The starting design was a 68-residue minibinder of two helices, which laid its second helix across a core-binding (CB) domain-containing protein from Pseudomonadota. All structures and effects on binding described here were computed from a model's assessment of the interface, and none was measured.

Target sequence: MTLQHITQMFLQHCRYGKKLSEKTLAAYTIDLNDFLACLGSERALITCDRDAIRQFLTYLQDVKQLKASSIKRRVACVKAMFRWLEVEELADNPFHKMSIAIKTPHLLPKSLCAGSAET

Starting design: NKELIELLKKMQKAAVKEFEELRKEYGKEAKENGGDVEEVIYYVDQAEIKVLRVFRRAIRKAKEELAQ

Backbone model:
């Protein structure tokens, strides 16, 4: 079962099970696309452990250079997916007992980073 | 034991592939009949979840017995 497969199942669950708005579904689609871009859409779900989540955080901070609020939204979406997977008994939840320090010194305001790329 | 775990994983992977084909077939039928393609896919997803849960429980149990 690949990450691409499971993210599509989660989006359908959000649409029909949770009945989330189209606006929320569009936001989740962006967040999950970043997750797939980082880890690979063909990646096996069983390999998504704590190290995979740390890789995703590093990707959002260092590669995408997102501001803290944008990182928190993407993480919240992926956490919601893994909570759902845990409830359905489809995966262990890699966020359990995981320390996430999104506010650490490795995170810069997006506007400051964007200023350097003004050319 | 170890061979059983690998067989269960292969069967689970095969089941995922069958549900992928089922979504294609039912989605095509819904589209041809003017039905709601996404809703049909959601019901196939619900069936797949139940089947995958069975495999995951069996794999977990087999791993626990191997570790004893």
């Amino acid at each position: 079962m690949t990450l691409q497969h499971i993210t599509q199942m989660f989006l359908q669950h959000c649409r029909y099970g949770k009945k989330l708005s189209e606006k929320t579904l569009a936001a989740y689609t962006i967040d999950l696309n970043d997750f797939l871009a980082c880890l690979g859409s063909e990646r096996a779900l069983i390999t998504c452990d704590r190290d995979a989540i740390r890789q995703f955080l590093t990707y959002l901070q260092d590669v995408k250079q997102l501001k803290a609020s944008s990182i928190k939204r993407r993480v919240a979406c992926v956490k919601a997916m893994f909570r759902w997977l845990e409830v359905e008994e489809l995966a262990d939840n890699p966020f359990h007992k995981m320390s996430i320090a999104i506010k650490t010194p490795h995170l810069l305001p997006k506007s400051l980073c964007a200023g350097s790329a003004e050319t | 034991n170890k061979e059983l775990i690998e067989l269960l994983k292969k069967m689970q992977k095969a089941a995922v592939k069958e549900f992928e084909e089922l979504r294609k077939e039912y989605g095509k039928e819904a589209k041809e009949n003017g039905g709601d393609v996404e809703e049909v896919i959601y019901y196939v997803d619900q069936a797949e979840i139940k089947v995958l849960r069975v495999f995951r429980r069996a794999i977990r149990k087999a791993k626990e017995e191997l570790a004893q």

Near the beginning of the second helix, binder E38, E39 and Y42 gathered around target Y16. In the middle, binder D45, E48, I49 and L52 covered a largely nonpolar surface that included target M1, M9, W84 and L90. Farther along, binder R53, R56 and R57, together with R60, formed salt bridges to an acidic stretch made up of target E88, E89 and D92. Each round altered the best design so far, called the reference, and was compared with it.

Round 1 tried E48L, replacing a glutamate that hydrogen-bonded to target H5 and rested against target M9. Predicted binding was essentially unchanged, and the starting design remained the reference. The leucine only grazed target M1, which suggests that the glutamate's contacts contributed little on balance.

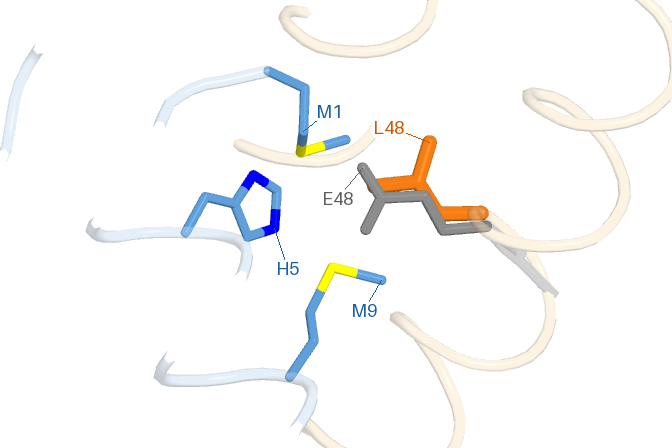
E48L beside target M1, H5 and M9, with the old side chain in gray, the new one in orange and the target residues in blue. Dashes in these pictures mark polar contacts in a single prediction; only those that persist from model to model count as bonds in the text.

In round 2, I49F changed the mid-helix isoleucine that nestled among target M9, W84, E88 and L90. The variant ranked worse and was set aside. It could not be placed on the target with confidence, so its contacts are unknown, but a rigid aromatic ring may have been too bulky for this site.

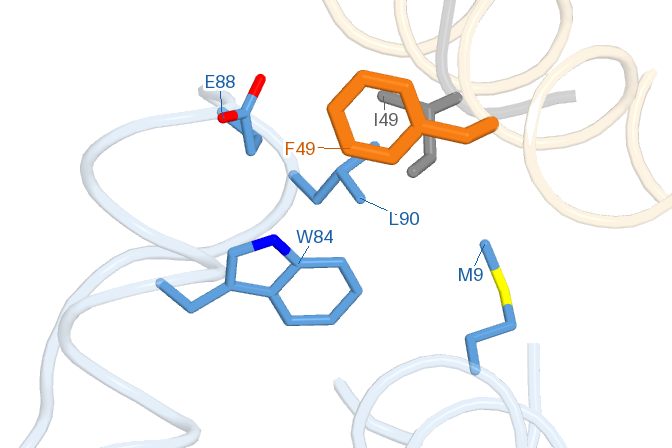
I49F among target M9, W84, E88 and L90.

Round 3 combined K13E, at a first-helix position with no consistent target contact, and E38Q, where the glutamate formed a salt bridge with target R15 and leaned on target Y16. Predicted binding improved, and both changes entered the reference. Binder Q38 stayed against target Y16 and exchanged the salt bridge for a hydrogen bond to target Q12, while binder E13 found no regular partner. An amide can both donate and accept hydrogen bonds, which may suit a neighboring glutamine, although neither change was tested alone.

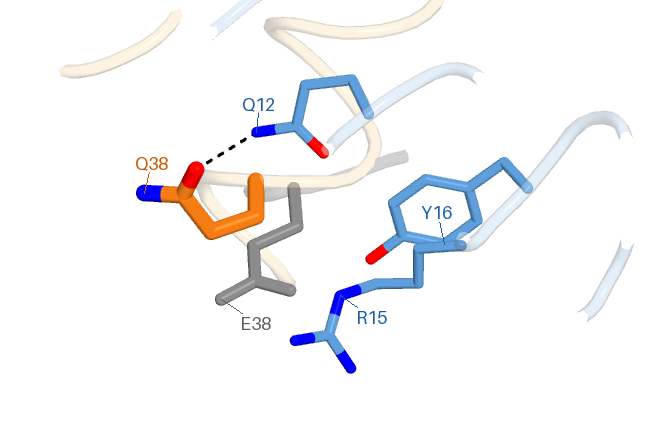
E38Q with target Q12, R15 and Y16.

Round 4 introduced Y42T and R57D. The tyrosine had lain against target Q12, H13 and Y16, and the arginine had paired with target E89. This design was predicted to bind far worse and was dropped. No reliable binding arrangement emerged. Threonine offers much less surface than tyrosine, and aspartate would bring a negative charge toward the acidic stretch, so either could have done the damage.

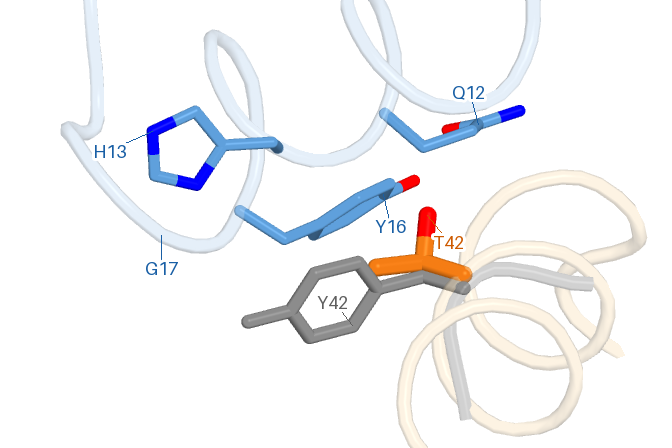
Y42T, with the variant overlaid on the earlier design's pose, beside target Q12, H13, Y16 and G17.

Y42I, E48S and R53H made up round 5. They replaced the same tyrosine, the glutamate bonded to target H5, and an arginine that touched target E89 while holding target E88 through a salt bridge and a hydrogen bond to its backbone. Predicted binding was greatly reduced, so the reference stood. The variant's position on the target was uncertain. Since position 48 had tolerated leucine, the likelier causes were the missing ring at 42 and a histidine at 53 that lacked arginine's reach and dependable charge.

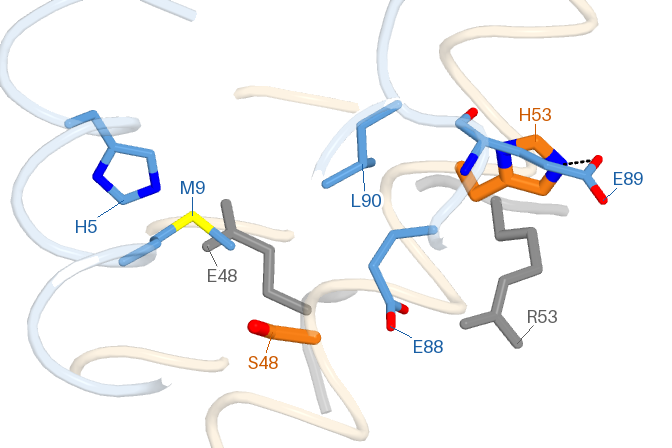
R53H and E48S with target H5, M9, E88, E89 and L90.

Round 6 tested Q38N, Y42F and E48R. In the reference, binder Q38 and Y42 both met target Q12 and Y16, the tyrosine also touched target H13, and binder E48 bonded to target H5. The combination ranked far worse and was discarded, with no trustworthy model of its contacts. A shorter amide, a missing hydroxyl and a reversed charge were all possible causes, so this round does not show whether phenylalanine alone would serve at 42.

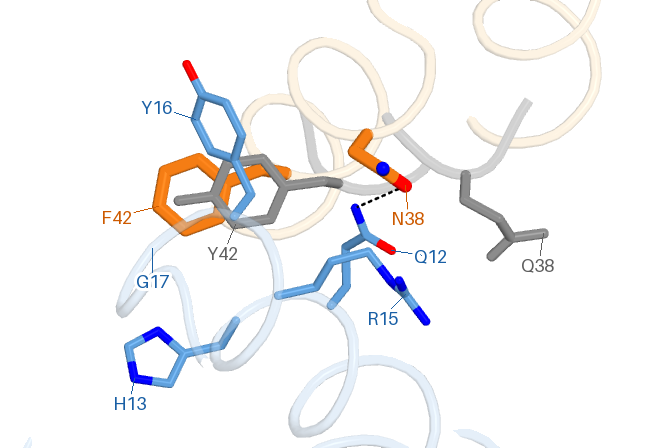
Y42F and Q38N with target Q12, H13, R15, Y16 and G17.

Round 7 paired I41V with D45I on the second helix, where the isoleucine had brushed target Q12 and the aspartate had rested on target M9. The pair was predicted to be harmful and was not kept. Binder V41 still brushed target Q12, and binder I45 reached both target M9 and Q12. Elsewhere, binder V16 met target H5, binder Y42 met target G17, and binder R56 gained a hydrogen bond to the backbone of target L90. These added contacts do not explain the poorer result.

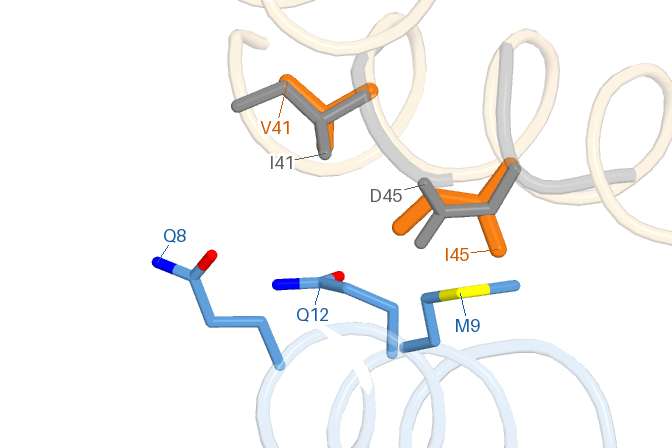
D45I and I41V near target Q8, M9 and Q12.

Round 8 brought together Q38H, E39N and R53H. Binder Q38 had bonded to target Q12, binder E39 had made a backbone hydrogen bond with target Y16, and both lay against that tyrosine, while binder R53 engaged target E88 and E89. Predicted binding fell sharply, leaving the reference in place. The complex could not be modelled with confidence. R53H had now appeared in two large losses, which casts suspicion on it, though other changes accompanied it each time.

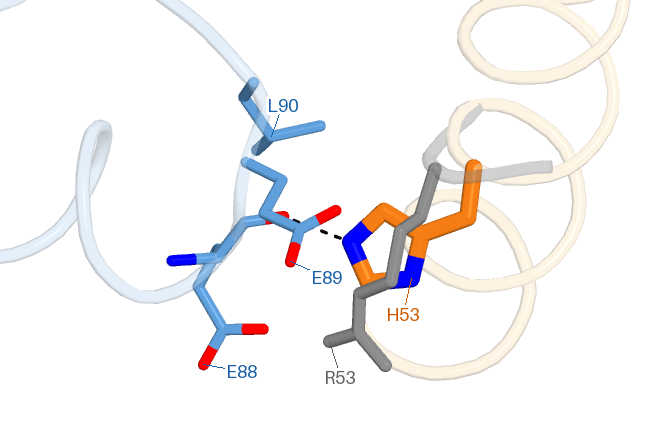
R53H next to target E88, E89 and L90.

In round 9, R56Y replaced an arginine that stretched along target E89, L90 and A91, hydrogen-bonding to the E89 backbone and forming a salt bridge with target D92. The design was predicted to bind far better and became the reference. The tyrosine covered the same loop residues and hydrogen-bonded to target D92. On the first helix, binder E13 gained a hydrogen bond to the backbone of target M1, and binder V16 settled against target H5. The ring probably gave the loop a broader, firmer surface than a flexible arginine could, while still offering the aspartate a polar partner.

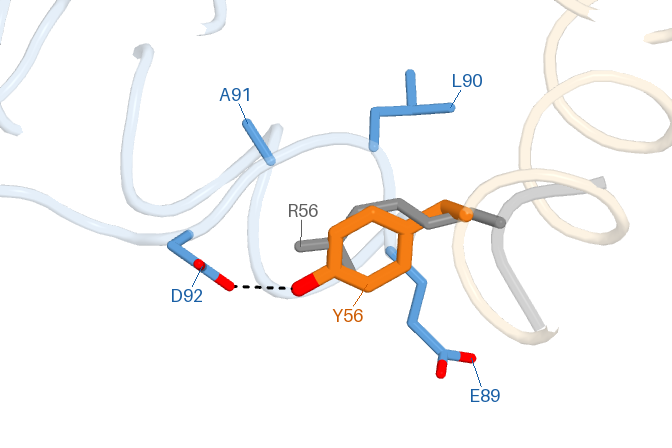
R56Y against target E89, L90, A91 and D92.

Round 10 made the changes K9R and E39L. The first-helix lysine had only skimmed target I46, and the glutamate had sat against target Y16 with a backbone hydrogen bond. The result ranked better, and both were carried forward. Binder R9 made fuller contact with target I46, while binder L39 kept the glutamate's interactions with target Y16. Arginine's extra reach may have helped, as may a nonpolar side chain beside an aromatic ring, but their shares could not be separated.

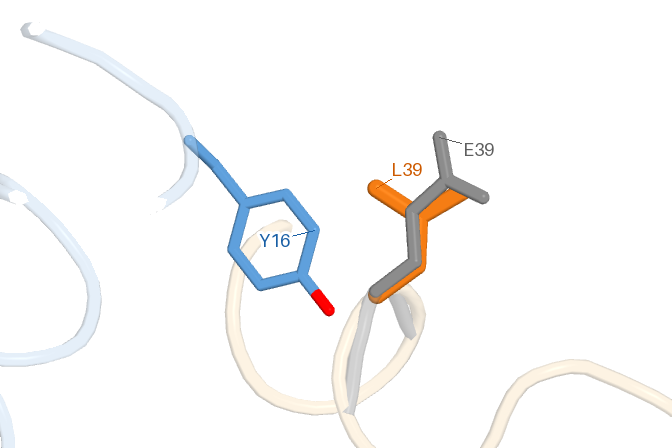
E39L beside target Y16.

Round 11 applied E13Y, Q38V and L39M. Binder E13 had bonded to the backbone of target M1, binder Q38 had made side-chain and backbone hydrogen bonds with target Q12, and binder Q38 and L39 both touched target Y16. Predicted binding was much reduced, and the changes were rejected. The valine and methionine still met target Y16, but the new tyrosine had no stable contact, and the hydrogen bonds at all three positions were gone. Losing those polar links is a plausible explanation.

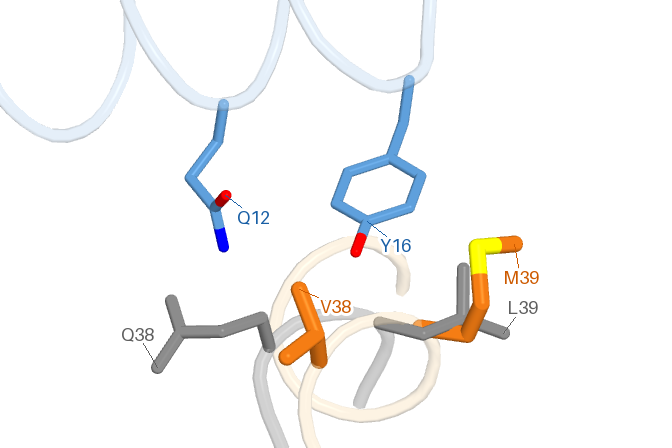
Q38V and L39M with target Q12 and Y16.

Round 12 combined R23K, D36N and K63E. Binder R23, on the first helix, had made glancing contact with target H5 and M9, as had binder D36, in the connecting loop, with target Y16. Binder K63 had no regular partner. Together the changes were predicted to be helpful, and this became the reference. The new residues touched the target no more than the old ones, and binder I49 lost contact with target W84, so the contacts leave the gain unexplained.

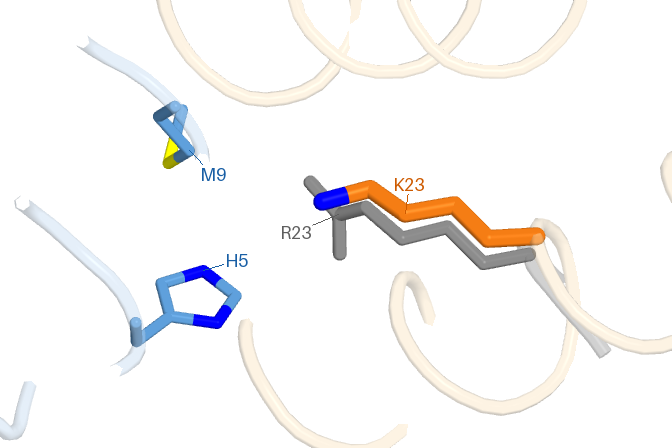
R23K near target H5 and M9.

In round 13, R60K and K61A replaced an arginine salt-bridged to target D92 and an adjacent lysine without a lasting target contact. The design ranked about the same and was not adopted. Binder K60 preserved the salt bridge and binder A61 stayed uninvolved, suggesting that either positive side chain could serve at 60.

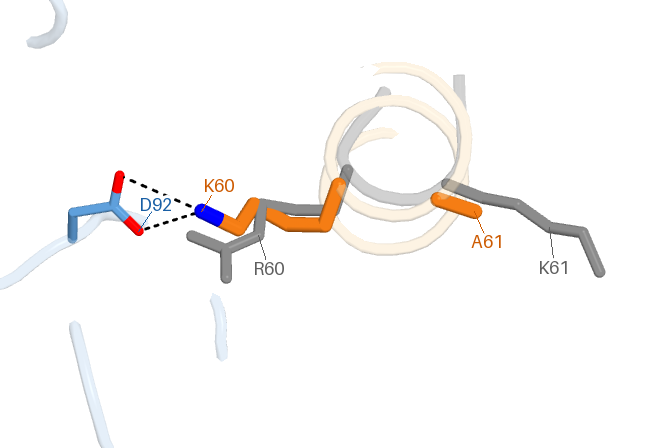
R60K and K61A with target D92.

Round 14 joined D45M, at the aspartate lying on target M9, with R60K, again opposite target D92. Predicted binding was about level, so the reference was retained. The lysine kept the salt bridge, the methionine spread across target M9, Q12 and H13, and binder I49 regained target W84. However, binder Q38 and L39 lost their backbone hydrogen bonds with target Q12 and Y16, which may have offset the extra packing.

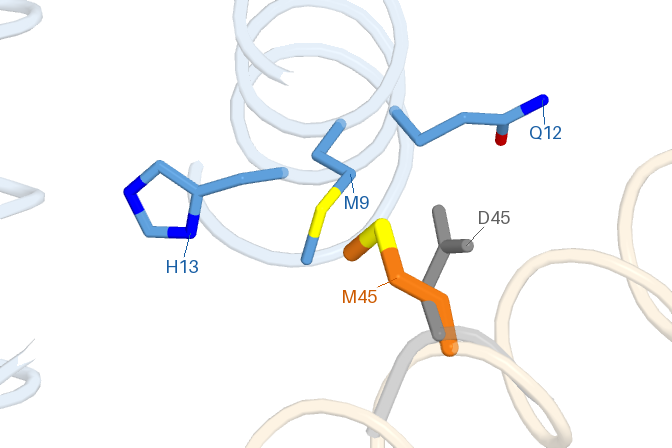
D45M with target M9, Q12 and H13.

Round 15 tried L39A and Y42E, replacing the leucine held against target Y16 and the tyrosine spanning target Q12, H13 and Y16. The variant was predicted to bind far worse and went no further. Binder A39 lost regular contact with the target, and binder E42 touched only target Y16. New contacts from binder I41 to target Q12 and from binder I49 to target W84 did not compensate. Stripping nonpolar surface from around target Y16 was the likely cost.

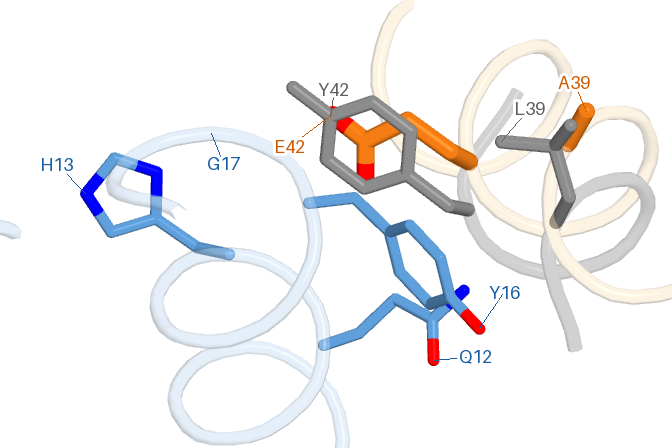
Y42E and L39A with target Q12, H13, Y16 and G17.

In round 16, E32R reversed the charge of a first-helix residue that had no persistent contact with the target. The change was predicted to be harmless but offered no advantage, and it was left out. The arginine found no partner either, so charge probably mattered little there.

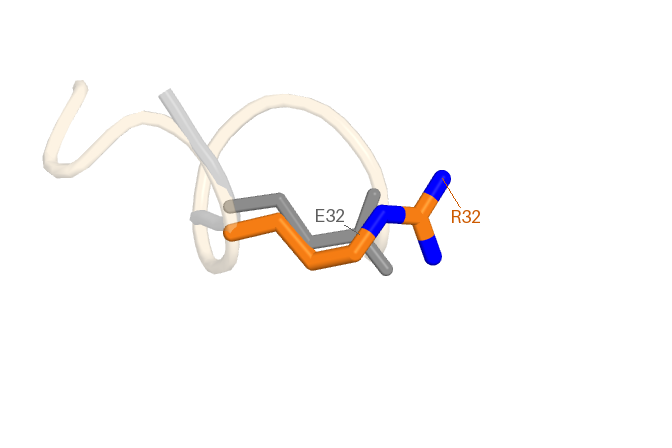
E32R, with no target residue near enough to be drawn.

Round 17 tested K10A, shortening a first-helix lysine that also lacked a consistent partner. Predicted binding was effectively unchanged, as was the reference. The alanine did not engage the target, although binder I49 again reached target W84. The lysine's side chain appeared to be dispensable for the interface.

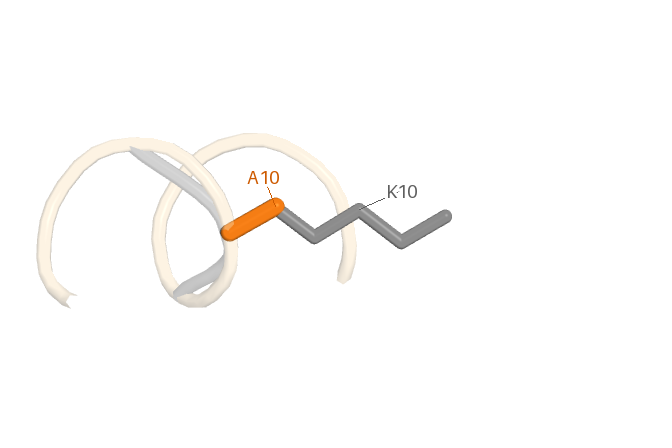
K10A, with no target residue close enough to show.

Round 18 made the change E20S, at a first-helix glutamate that lay against target H5 and hydrogen-bonded to it. The variant ranked alongside the reference and did not replace it. The serine only grazed target H5, while binder I49 picked up target W84. As at position 48, a hydrogen bond to this histidine seemed to be worth little by itself.

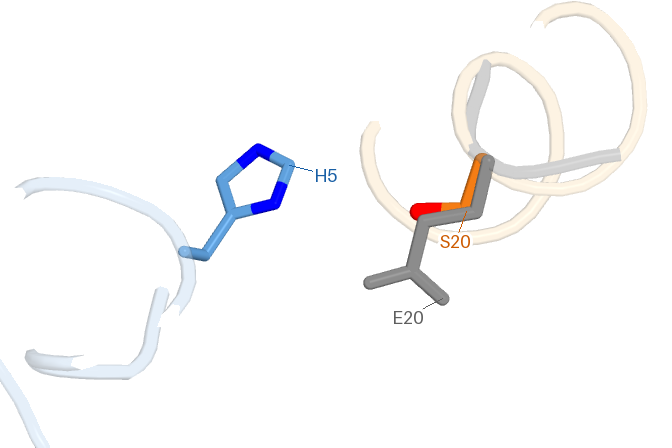
E20S beside target H5.

The best design overall was the reference established in round 12. It carried K9R, K13E, R23K, D36N, E38Q, E39L, R56Y and K63E, ranked far better than the starting design, and had a confidently predicted interface.

Final design: NKELIELLRKMQEAAVKEFEELKKEYGKEAKENGGNVQLVIYYVDQAEIKVLRVFYRAIRKAEEELAQ

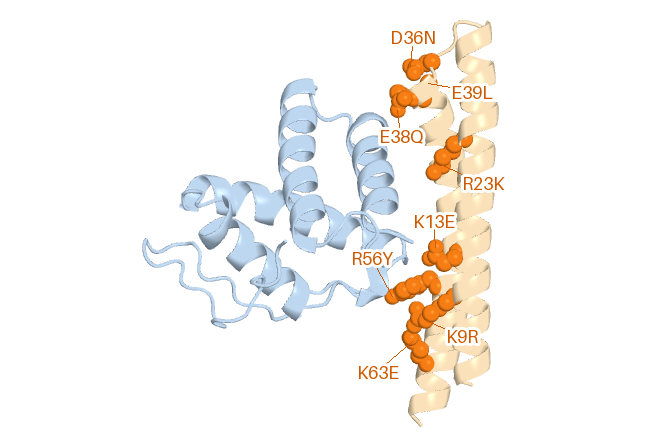
The whole final complex, with the target in pale blue, the binder in pale orange and the side chains that differ from the start as orange spheres.

The predictions favored a binder whose second helix was anchored at both ends. The clearest preference was for tyrosine at 56, lying along target E89, L90 and A91 and hydrogen-bonding to target D92, since this was the only gain traced to a single change. At the other end, the best designs surrounded target Q12, H13 and Y16 with a hydrogen-bonding glutamine at 38, a leucine at 39 and a tyrosine at 42. Every variant lacking binder Y42 ranked far worse, although each carried other changes too. Between these anchors, isoleucine at 49 was preferred to phenylalanine against target M9 and L90. Positive side chains at 53, 57 and 60 matched target E88, E89 and D92, with lysine serving about as well as arginine at 60. The first helix added contacts from binder R9 to target I46, from binder E13 to the backbone of target M1, and from binder V16 to target M1 and H5.

The predictions argued against phenylalanine at 49, the pairing of I41V with D45I, and combinations that removed the tyrosine at 42, the arginines at 53 or 57, or the hydrogen bonds at 13, 38 and 39 together. They were largely indifferent to the changes tried at binder positions 10, 32 and 61, and to giving up either hydrogen bond to target H5 by itself. Extra nonpolar contact at binder position 45 brought no predicted gain in the combinations tested.